The target was a SnoaL-like domain-containing protein from Erythrobacteraceae, possibly one domain of a longer chain: MSTSNDPRDELAIRNLIARMAQTADRGTVDDYAPMLAPDARWIMPTGDPAVGPDAILDGVRARRAAGTAGPGSGTRHMITTTTVDVQGDSANALSYWLYLSTGTDPKILMTGVYTDTFRRDPAGWVFVQRISALE

The starting binder was a nanobody of 117 residues: QVQLQESGGGLVQAGGSLRLSCKASGISVSKSHVTWYRQAPGKERELVALIFFLGVTITVDSVKGRFTISRDNVQNTVYLEMNNLKPEDTAVYYCNALDLRKWKAYWGQGTQVTVSS

A model of the two together, with the target as the first chain:
Amino acid sequence: MSTSNDPRDELAIRNLIARMAQTADRGTVDDYAPMLAPDARWIMPTGDPAVGPDAILDGVRARRAAGTAGPGSGTRHMITTTTVDVQGDSANALSYWLYLSTGTDPKILMTGVYTDTFRRDPAGWVFVQRISALE
Amino acid sequence: QVQLQESGGGLVQAGGSLRLSCKASGISVSKSHVTWYRQAPGKERELVALIFFLGVTITVDSVKGRFTISRDNVQNTVYLEMNNLKPEDTAVYYCNALDLRKWKAYWGQGTQVTVSS
């Protein structure tokens, strides 16, 4: 448990969480790379974890090929209720999310929770682990 | 090894119906997102319909009300029911499956649909 918390760190982490979601919807695959620690892990709602940035980006490419994410997919990741706890050079966050179709008749496709951990690297905060769960 | 086999295409008169099948082996359609795409000559491949592993479906506006995507988990097959076909529906139709175990996407080889007036 942190005994001090610079509000600028919390804002940076909140922006990073938002940027990850916007990158999923509107960015390039390469836009993910600067947000990920070299040892980053993404634990998906089903199946095996993606370990390391290369595996994470391969997963991004696969989801885009399926039409379930990315520019032109007609989908959107909405980060909603979020809490962030900063402890020195480490941080944790819990975010609710909605995954929905866009357009004139939008549908909620899935809902869930991200449990994220972060580390302060020399260039700024980066994702270390994301656990994505359906709820 | 994963294979997706599309079938059910062919030549049909405008106003007619076809049902396309995408039979999977090596992965389970119940643990996949499955998408039907189509590609007309000289055009980019476009999404037509998608079924998520939890069963929610999306159909693009141009085919809404005419095409229905569905899934049979026992036969490990995803269908595209196409009704009231129009000449502009002429294309090669492909299925894509995103396997949620490994988070890898697989493509079938496509099936031709030709709608004559």
């Amino acid at each position: 448990m942190s005994t001090s918390n610079d509000p600028r760190d919390e804002l940076a982490i909140r922006n990073l969480i938002a940027r990850m979601a916007q990158t999923a919807d509107r960015g390039t695959v390469d836009d993910y790379a600067p947000m990920l620690a070299p040892d980053a892990r993404w634990i998906m709602p089903t199946g095996d974890p993606a370990v390391g940035p290369d595996a994470i980006l391969d997963g991004v490419r696969a989801r885009r090929a399926a039409g379930t994410a990315g520019p032109g997919s007609g989908t959107r990741h909405m980060i909603t209720t979020t809490t962030v706890d900063v402890q020195g050079d480490s941080a944790n966050a819990l975010s609710y999310w909605l995954y929905l179709s866009t357009g004139t008749d939008p549908k909620i496709l899935m809902t869930g929770v991200y449990t994220d951990t972060f580390r302060r690297d020399p260039a700024g905060w980066v994702f270390v682990q994301r656990i994505s769960a359906l709820e | 090894q994963v294979q997706l086999q599309e079938s059910g295409g062919g030549l049909v008169q405008a106003g007619g119906s076809l049902r396309l099948s995408c039979k999977a082996s090596g992965i389970s359609v119940s643990k996949s997102h499955v998408t039907w795409y189509r590609q007309a000559p000289g055009k980019e491949r476009e999404l037509v319909a998608l079924i998520f592993f939890l069963g929610v479906t999306i159909t693009v506006d141009s085919v809404k009300g005419r095409f229905t995507i569905s899934r049979d988990n026992v036969q490990n097959t995803v269908y595209l029911e196409m009704n009231n076909l129009k000449p502009e529906d002429t294309a090669v139709y492909y299925c894509n499956a995103l396997d949620l175990r490994k988070w890898k996407a697989y493509w079938g080889q496509g099936t031709q649909v030709t709608v004559s007036s």

The site on the target comprised a helix bearing Ala62, Arg63, Ala65 and Ala66, the glycine-rich loop after it, a second loop at Thr46 to Asp48, and strands bearing Tyr99, Ser101 and Leu109. Residues are numbered sequentially along each chain, without an antibody scheme. Nothing here was measured: every structure and every effect is a prediction. Each mutant was compared with the baseline, the best design up to that point.

The binder mutant combining Phe52 to Arg in CDR2 with Trp103 to Tyr in CDR3 scored below the starting design. Phe52 had rested against the target's Thr68, Tyr99 and Leu109, while Trp103 had covered Met44, Pro45 and Arg63 and hydrogen-bonded to the Thr46 backbone. The mutant could not be placed reliably. A charge in a largely nonpolar patch may have been costly, but the two mutations were not separated.

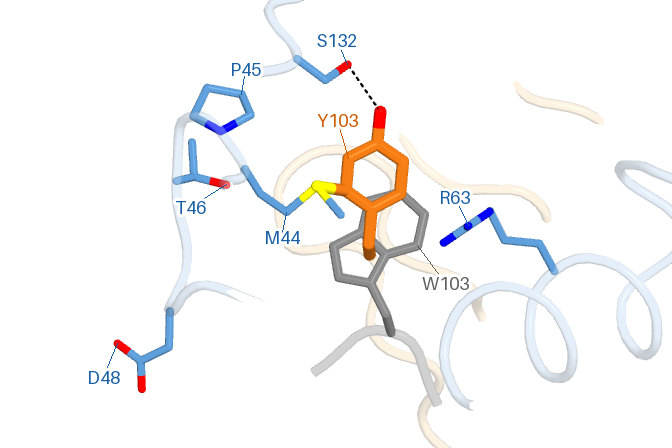
Trp103 to Tyr near the target's Met44, Thr46 and Arg63, with the old side chain gray, the new one orange and target residues blue. Only one of the repeated predictions is pictured each time, with dashes for its possible hydrogen bonds; a bond that most other predictions lack is treated as absent in the text.

Ile58 to His, in CDR2, scored far above the starting design and became the baseline. Isoleucine had only packed against the target's Ser101 and Leu109. Histidine kept the Ser101 contact and added a hydrogen bond to the Ser73 backbone, suggesting that a compact polar ring suited this loop edge. Elsewhere, the binder's Asp61 gained hydrogen bonds to the target's Thr104, and its Phe52 reached Met110.

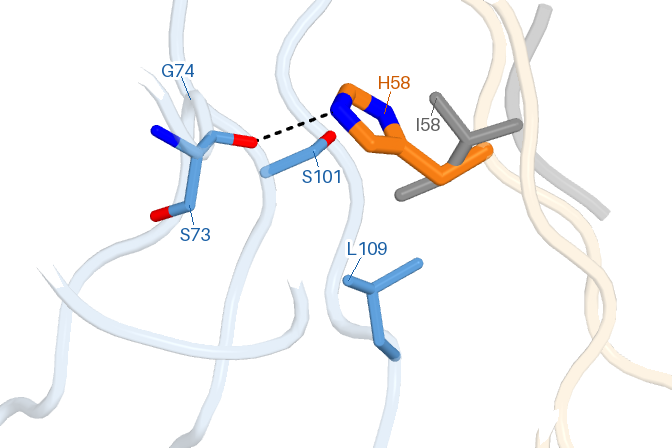
Ile58 to His beside the target's Ser73, Ser101 and Leu109.

Arg101 to Pro, in CDR3, scored far below the baseline. Arginine had shared a main-chain hydrogen bond with the target's Asp48, and the mutant had no dependable binding mode. Proline restricts the backbone and may have strained the loop in this sequence context.

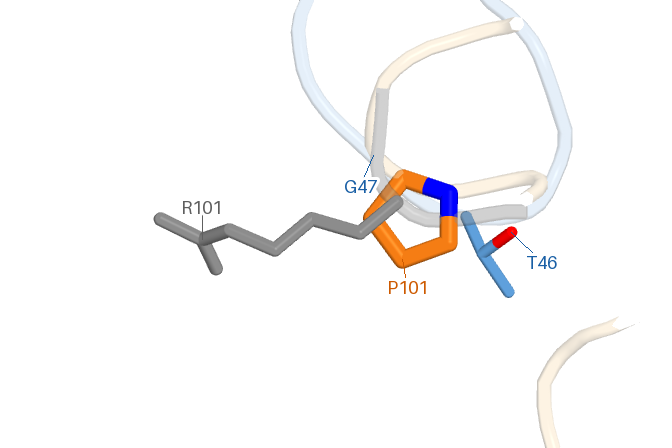
Arg101 to Pro near the target's Thr46 and Gly47.

With His33 to Phe in CDR1, the score fell far below the baseline. Histidine had lain against the target's Thr68; with phenylalanine, the placement of the binder became uncertain. The larger, wholly nonpolar ring perhaps fitted this spot poorly.

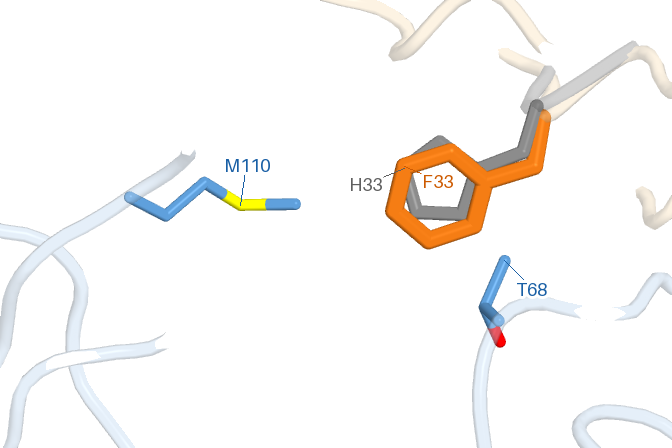
His33 to Phe, laid onto the earlier design's pose, with the target's Thr68 and Met110.

His58 to Arg scored below the baseline. Arginine retained the hydrogen bond to the target's Ser73 backbone and packed against Ser101 and Leu109. However, the binder's Thr35 and Val56 lost their packing on Ala66 and Leu109, and its Asp61 lost the bond to the Thr104 backbone. The longer chain apparently made the same bond at its neighbors' expense.

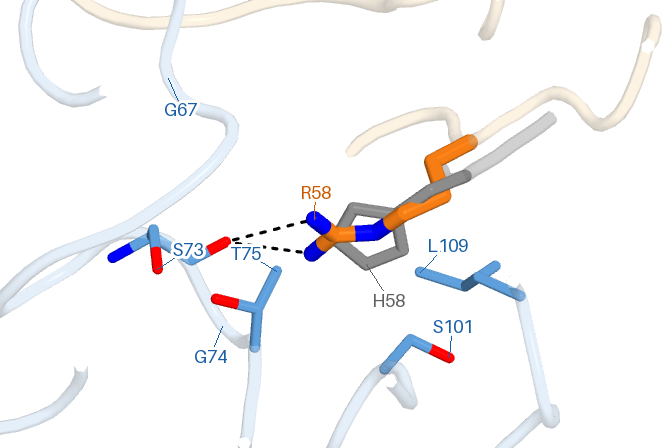
His58 to Arg among the target's Ser73, Ser101 and Leu109.

Asn96 to Leu, at the base of CDR3, scored above the baseline and was carried forward. Asparagine had only grazed the target's Ala65 and Ala66, whereas leucine packed against both, although the binder's Tyr37 gave up its packing on Ala66. Alanine methyl groups offer no hydrogen bonds, so a hydrocarbon was plausibly the better partner.

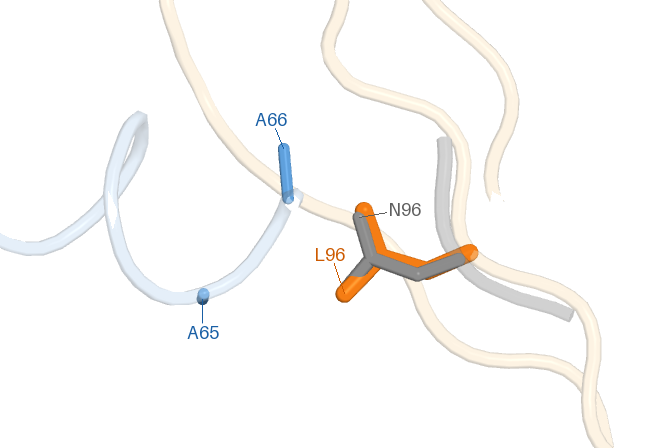
Asn96 to Leu against the target's Ala65 and Ala66.

Together, Thr35 to Lys in CDR1 and Phe52 to Tyr scored far below the baseline. Thr35 had packed on the target's Ala66 and hydrogen-bonded to its backbone, and Phe52 had touched Thr68, Tyr99, Leu109 and Met110. No convincing complex emerged. Either a long charged chain or an added hydroxyl could have disturbed these close fits.

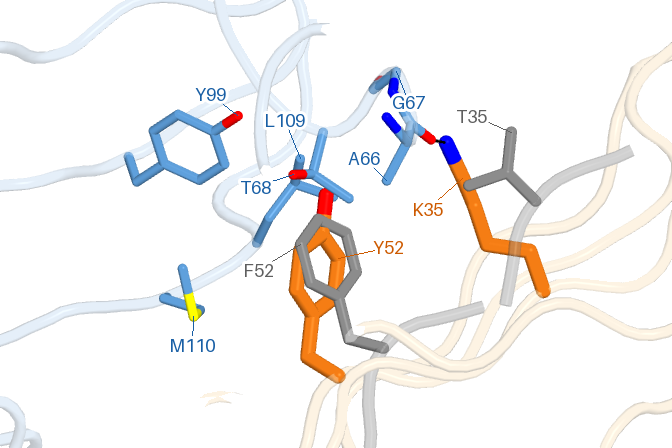
Thr35 to Lys and Phe52 to Tyr, with the target's Ala66, Thr68, Tyr99 and Met110.

Leu98 to Phe, in CDR3, also scored far below the baseline. Leucine had nestled among the target's Ala62, Arg63 and Ala66; phenylalanine lost Ala66, and the binder shifted. New contacts formed with the target's Met110 and Ile56, but the framework residues Tyr37 and Leu47 lost their hold on its Gly67. The ring was probably too bulky for this face of the helix.

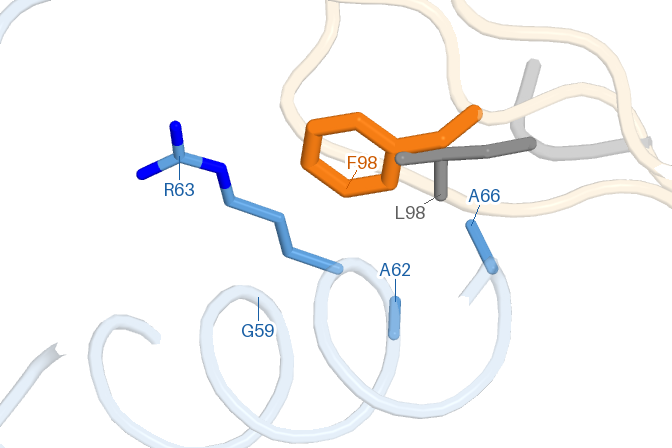
Leu98 to Phe beside the target's Ala62, Arg63 and Ala66.

The CDR3 mutation Leu100 to Tyr gave a score far below the baseline. A main-chain hydrogen bond to the target's Thr46 gave way to packing, and the binder's Leu47 left Gly67. Later designs did well without either contact, so these losses do not readily explain the drop.

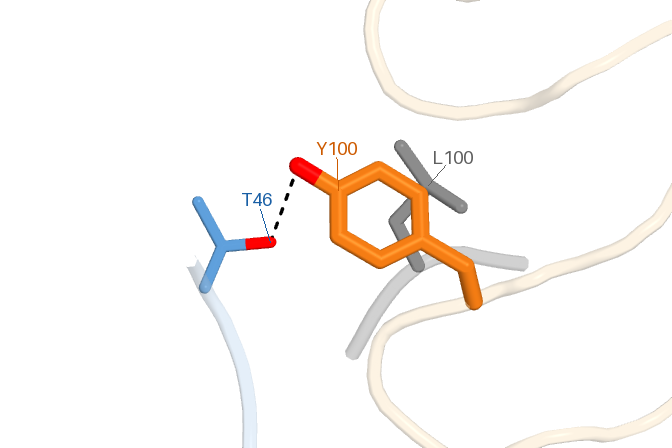
Leu100 to Tyr next to the target's Thr46.

The mutant pairing Thr35 to Val with Leu96 to Pro scored far below the baseline. Both residues had touched the target's Ala66, and no trustworthy pose remained. Valine lacks threonine's hydrogen-bonding hydroxyl, while proline shortens the side chain and can disrupt a strand. Either could have been responsible.

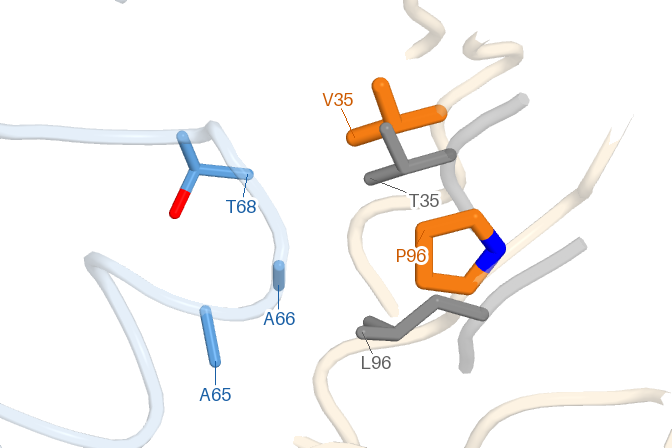
Thr35 to Val and Leu96 to Pro near the target's Ala65 and Ala66.

Trp103 to Glu with Ala105 to Val, both in CDR3, scored above the baseline, and both were kept. Tryptophan's packing on the target's Met44 and Arg63 and its bond to Thr46 were exchanged for a salt bridge with Arg63. Valine packed on Ala62, which alanine had only brushed. The binder's Arg101 also gained a salt bridge with Asp48, while its Leu100 lost the Thr46 bond and its Leu47 moved from Gly67 to Ser73. Charge pairing and fuller packing may both have helped.

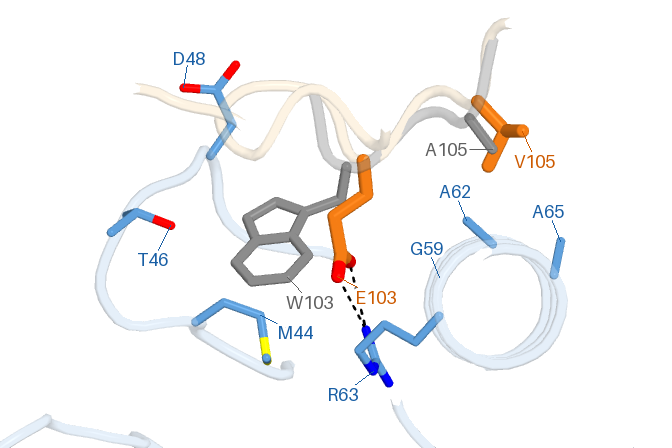
Trp103 to Glu and Ala105 to Val, with the target's Ala62 and Arg63.

Asp99 to Ser with Arg101 to Pro, again in CDR3, scored above the baseline and replaced it. Neither residue at binder position 99 touched the target consistently. Proline gave up the salt bridge with the target's Asp48 but kept the main-chain bond and packed on Gly47 and Asp48. The binder's His58 and Val105 gained packing, while Phe52, Phe53 and Asp61 lost some. Since the same proline had scored far below an earlier baseline, its effect seemed to depend on Ser99, the intervening mutations, or both.

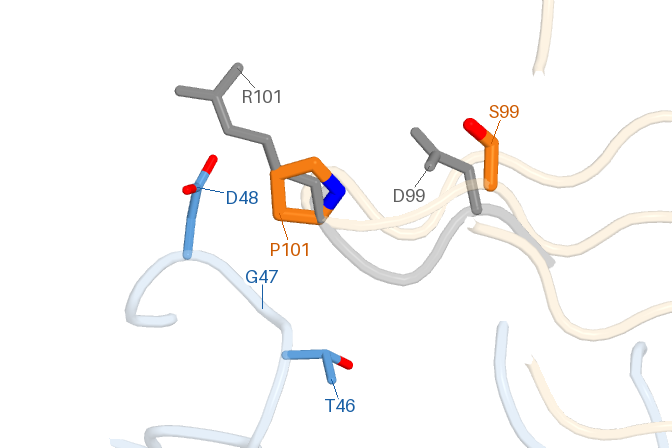
Asp99 to Ser and Arg101 to Pro near the target's Gly47 and Asp48.

Glu103 to Arg scored far below the baseline. The salt bridge with the target's Arg63 vanished, and the new arginine bonded to the Asp48 backbone. The binder's Pro101 lost its own bond there and its packing on Gly47, and its Lys64 lost a bond to Asp105. Repulsion from Arg63 may have redirected the side chain and unsettled the loop.

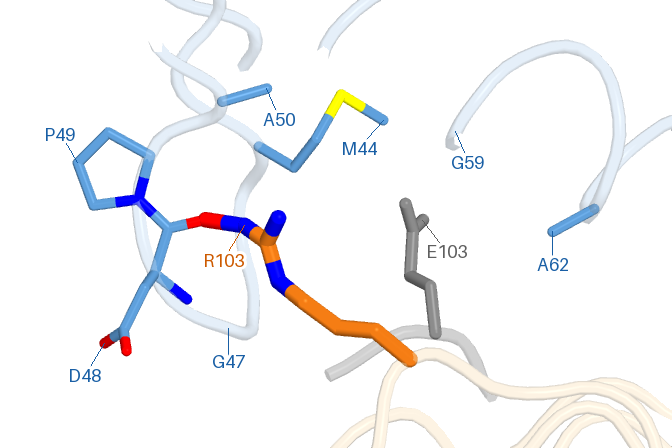
Glu103 to Arg near the target's Gly47 and Asp48.

His33 to Asn, combined with Leu50 to Thr in CDR2, scored below the baseline. Both original residues had packed on the target's Thr68, and their smaller replacements scarcely reached it. The binder's His58 and Val105 also lost contact with Thr75 and Ala65, respectively. Looser coverage of Thr68 was a likely cause.

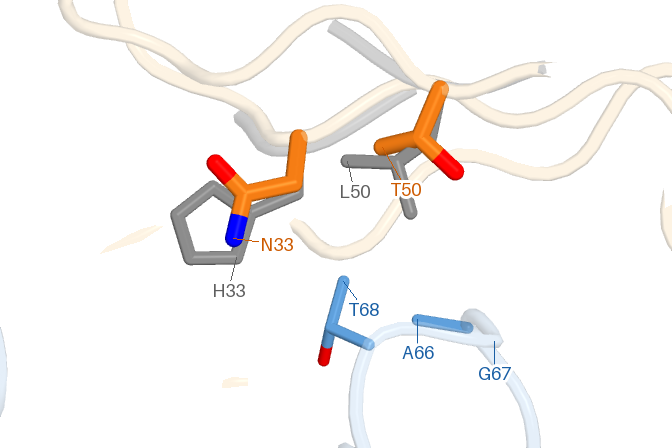
His33 to Asn and Leu50 to Thr around the target's Thr68.

Leu50 to Ile with Glu103 to Ser scored about level with the baseline, which was retained. Isoleucine kept the contact with the target's Thr68 and added Gly67, while serine lost the Arg63 salt bridge and only skimmed Ala62. Either the bridge was dispensable or the extra packing offset its loss.

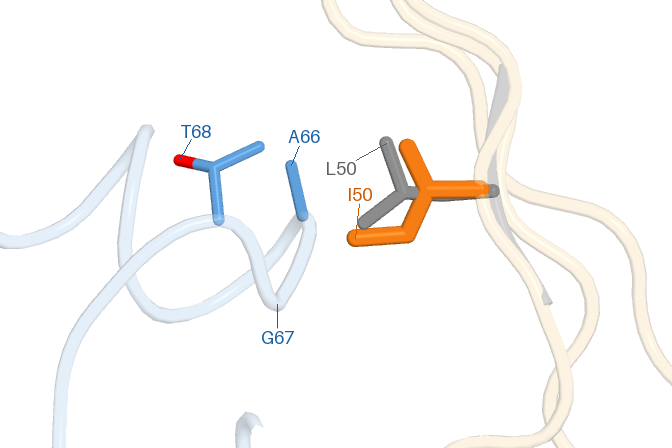
Leu50 to Ile beside the target's Gly67 and Thr68.

The best design carried Ile58 to His, Asn96 to Leu, Asp99 to Ser, Arg101 to Pro, Trp103 to Glu and Ala105 to Val. It scored far above the start, with a confidently modelled interface: QVQLQESGGGLVQAGGSLRLSCKASGISVSKSHVTWYRQAPGKERELVALIFFLGVTHTVDSVKGRFTISRDNVQNTVYLEMNNLKPEDTAVYYCLALSLPKEKVYWGQGTQVTVSS

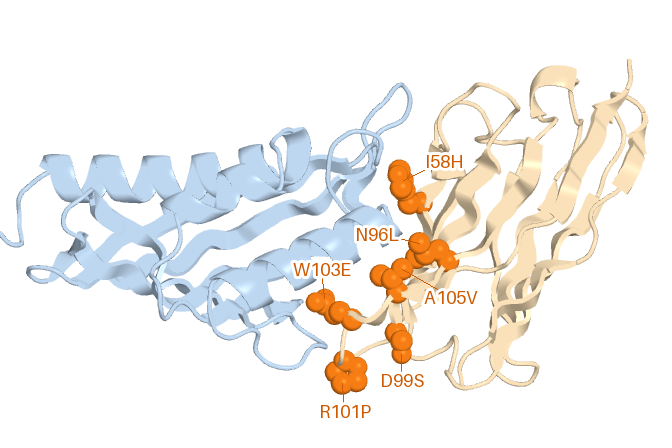
The final complex, with the target pale blue, the binder pale orange and side chains that differ from the start as orange spheres.

The predictions favored medium-sized aliphatic side chains against the target's alanine-rich helix, supplied by the binder's Leu96, Leu98 and Val105, with Thr35 and Tyr37 hydrogen-bonding to the target backbone at Ala65 to Gly67. They favored covering the target's Thr68 with His33, Phe52 and a leucine or isoleucine at binder position 50, and meeting its Ser73 backbone with His58 rather than isoleucine or arginine. Opposite the target's Arg63, binder position 103 suited glutamate, though serine was tolerated alongside Ile50. Pro101 suited the target's Asp48 loop only in the later context.

The predictions disfavored aromatic replacements at binder positions 33, 98 and 100 and a positive charge at 103. Mutants that shrank both 33 and 50, or altered Thr35 or Phe52, also scored below their baselines, although those mutations were only tried in pairs.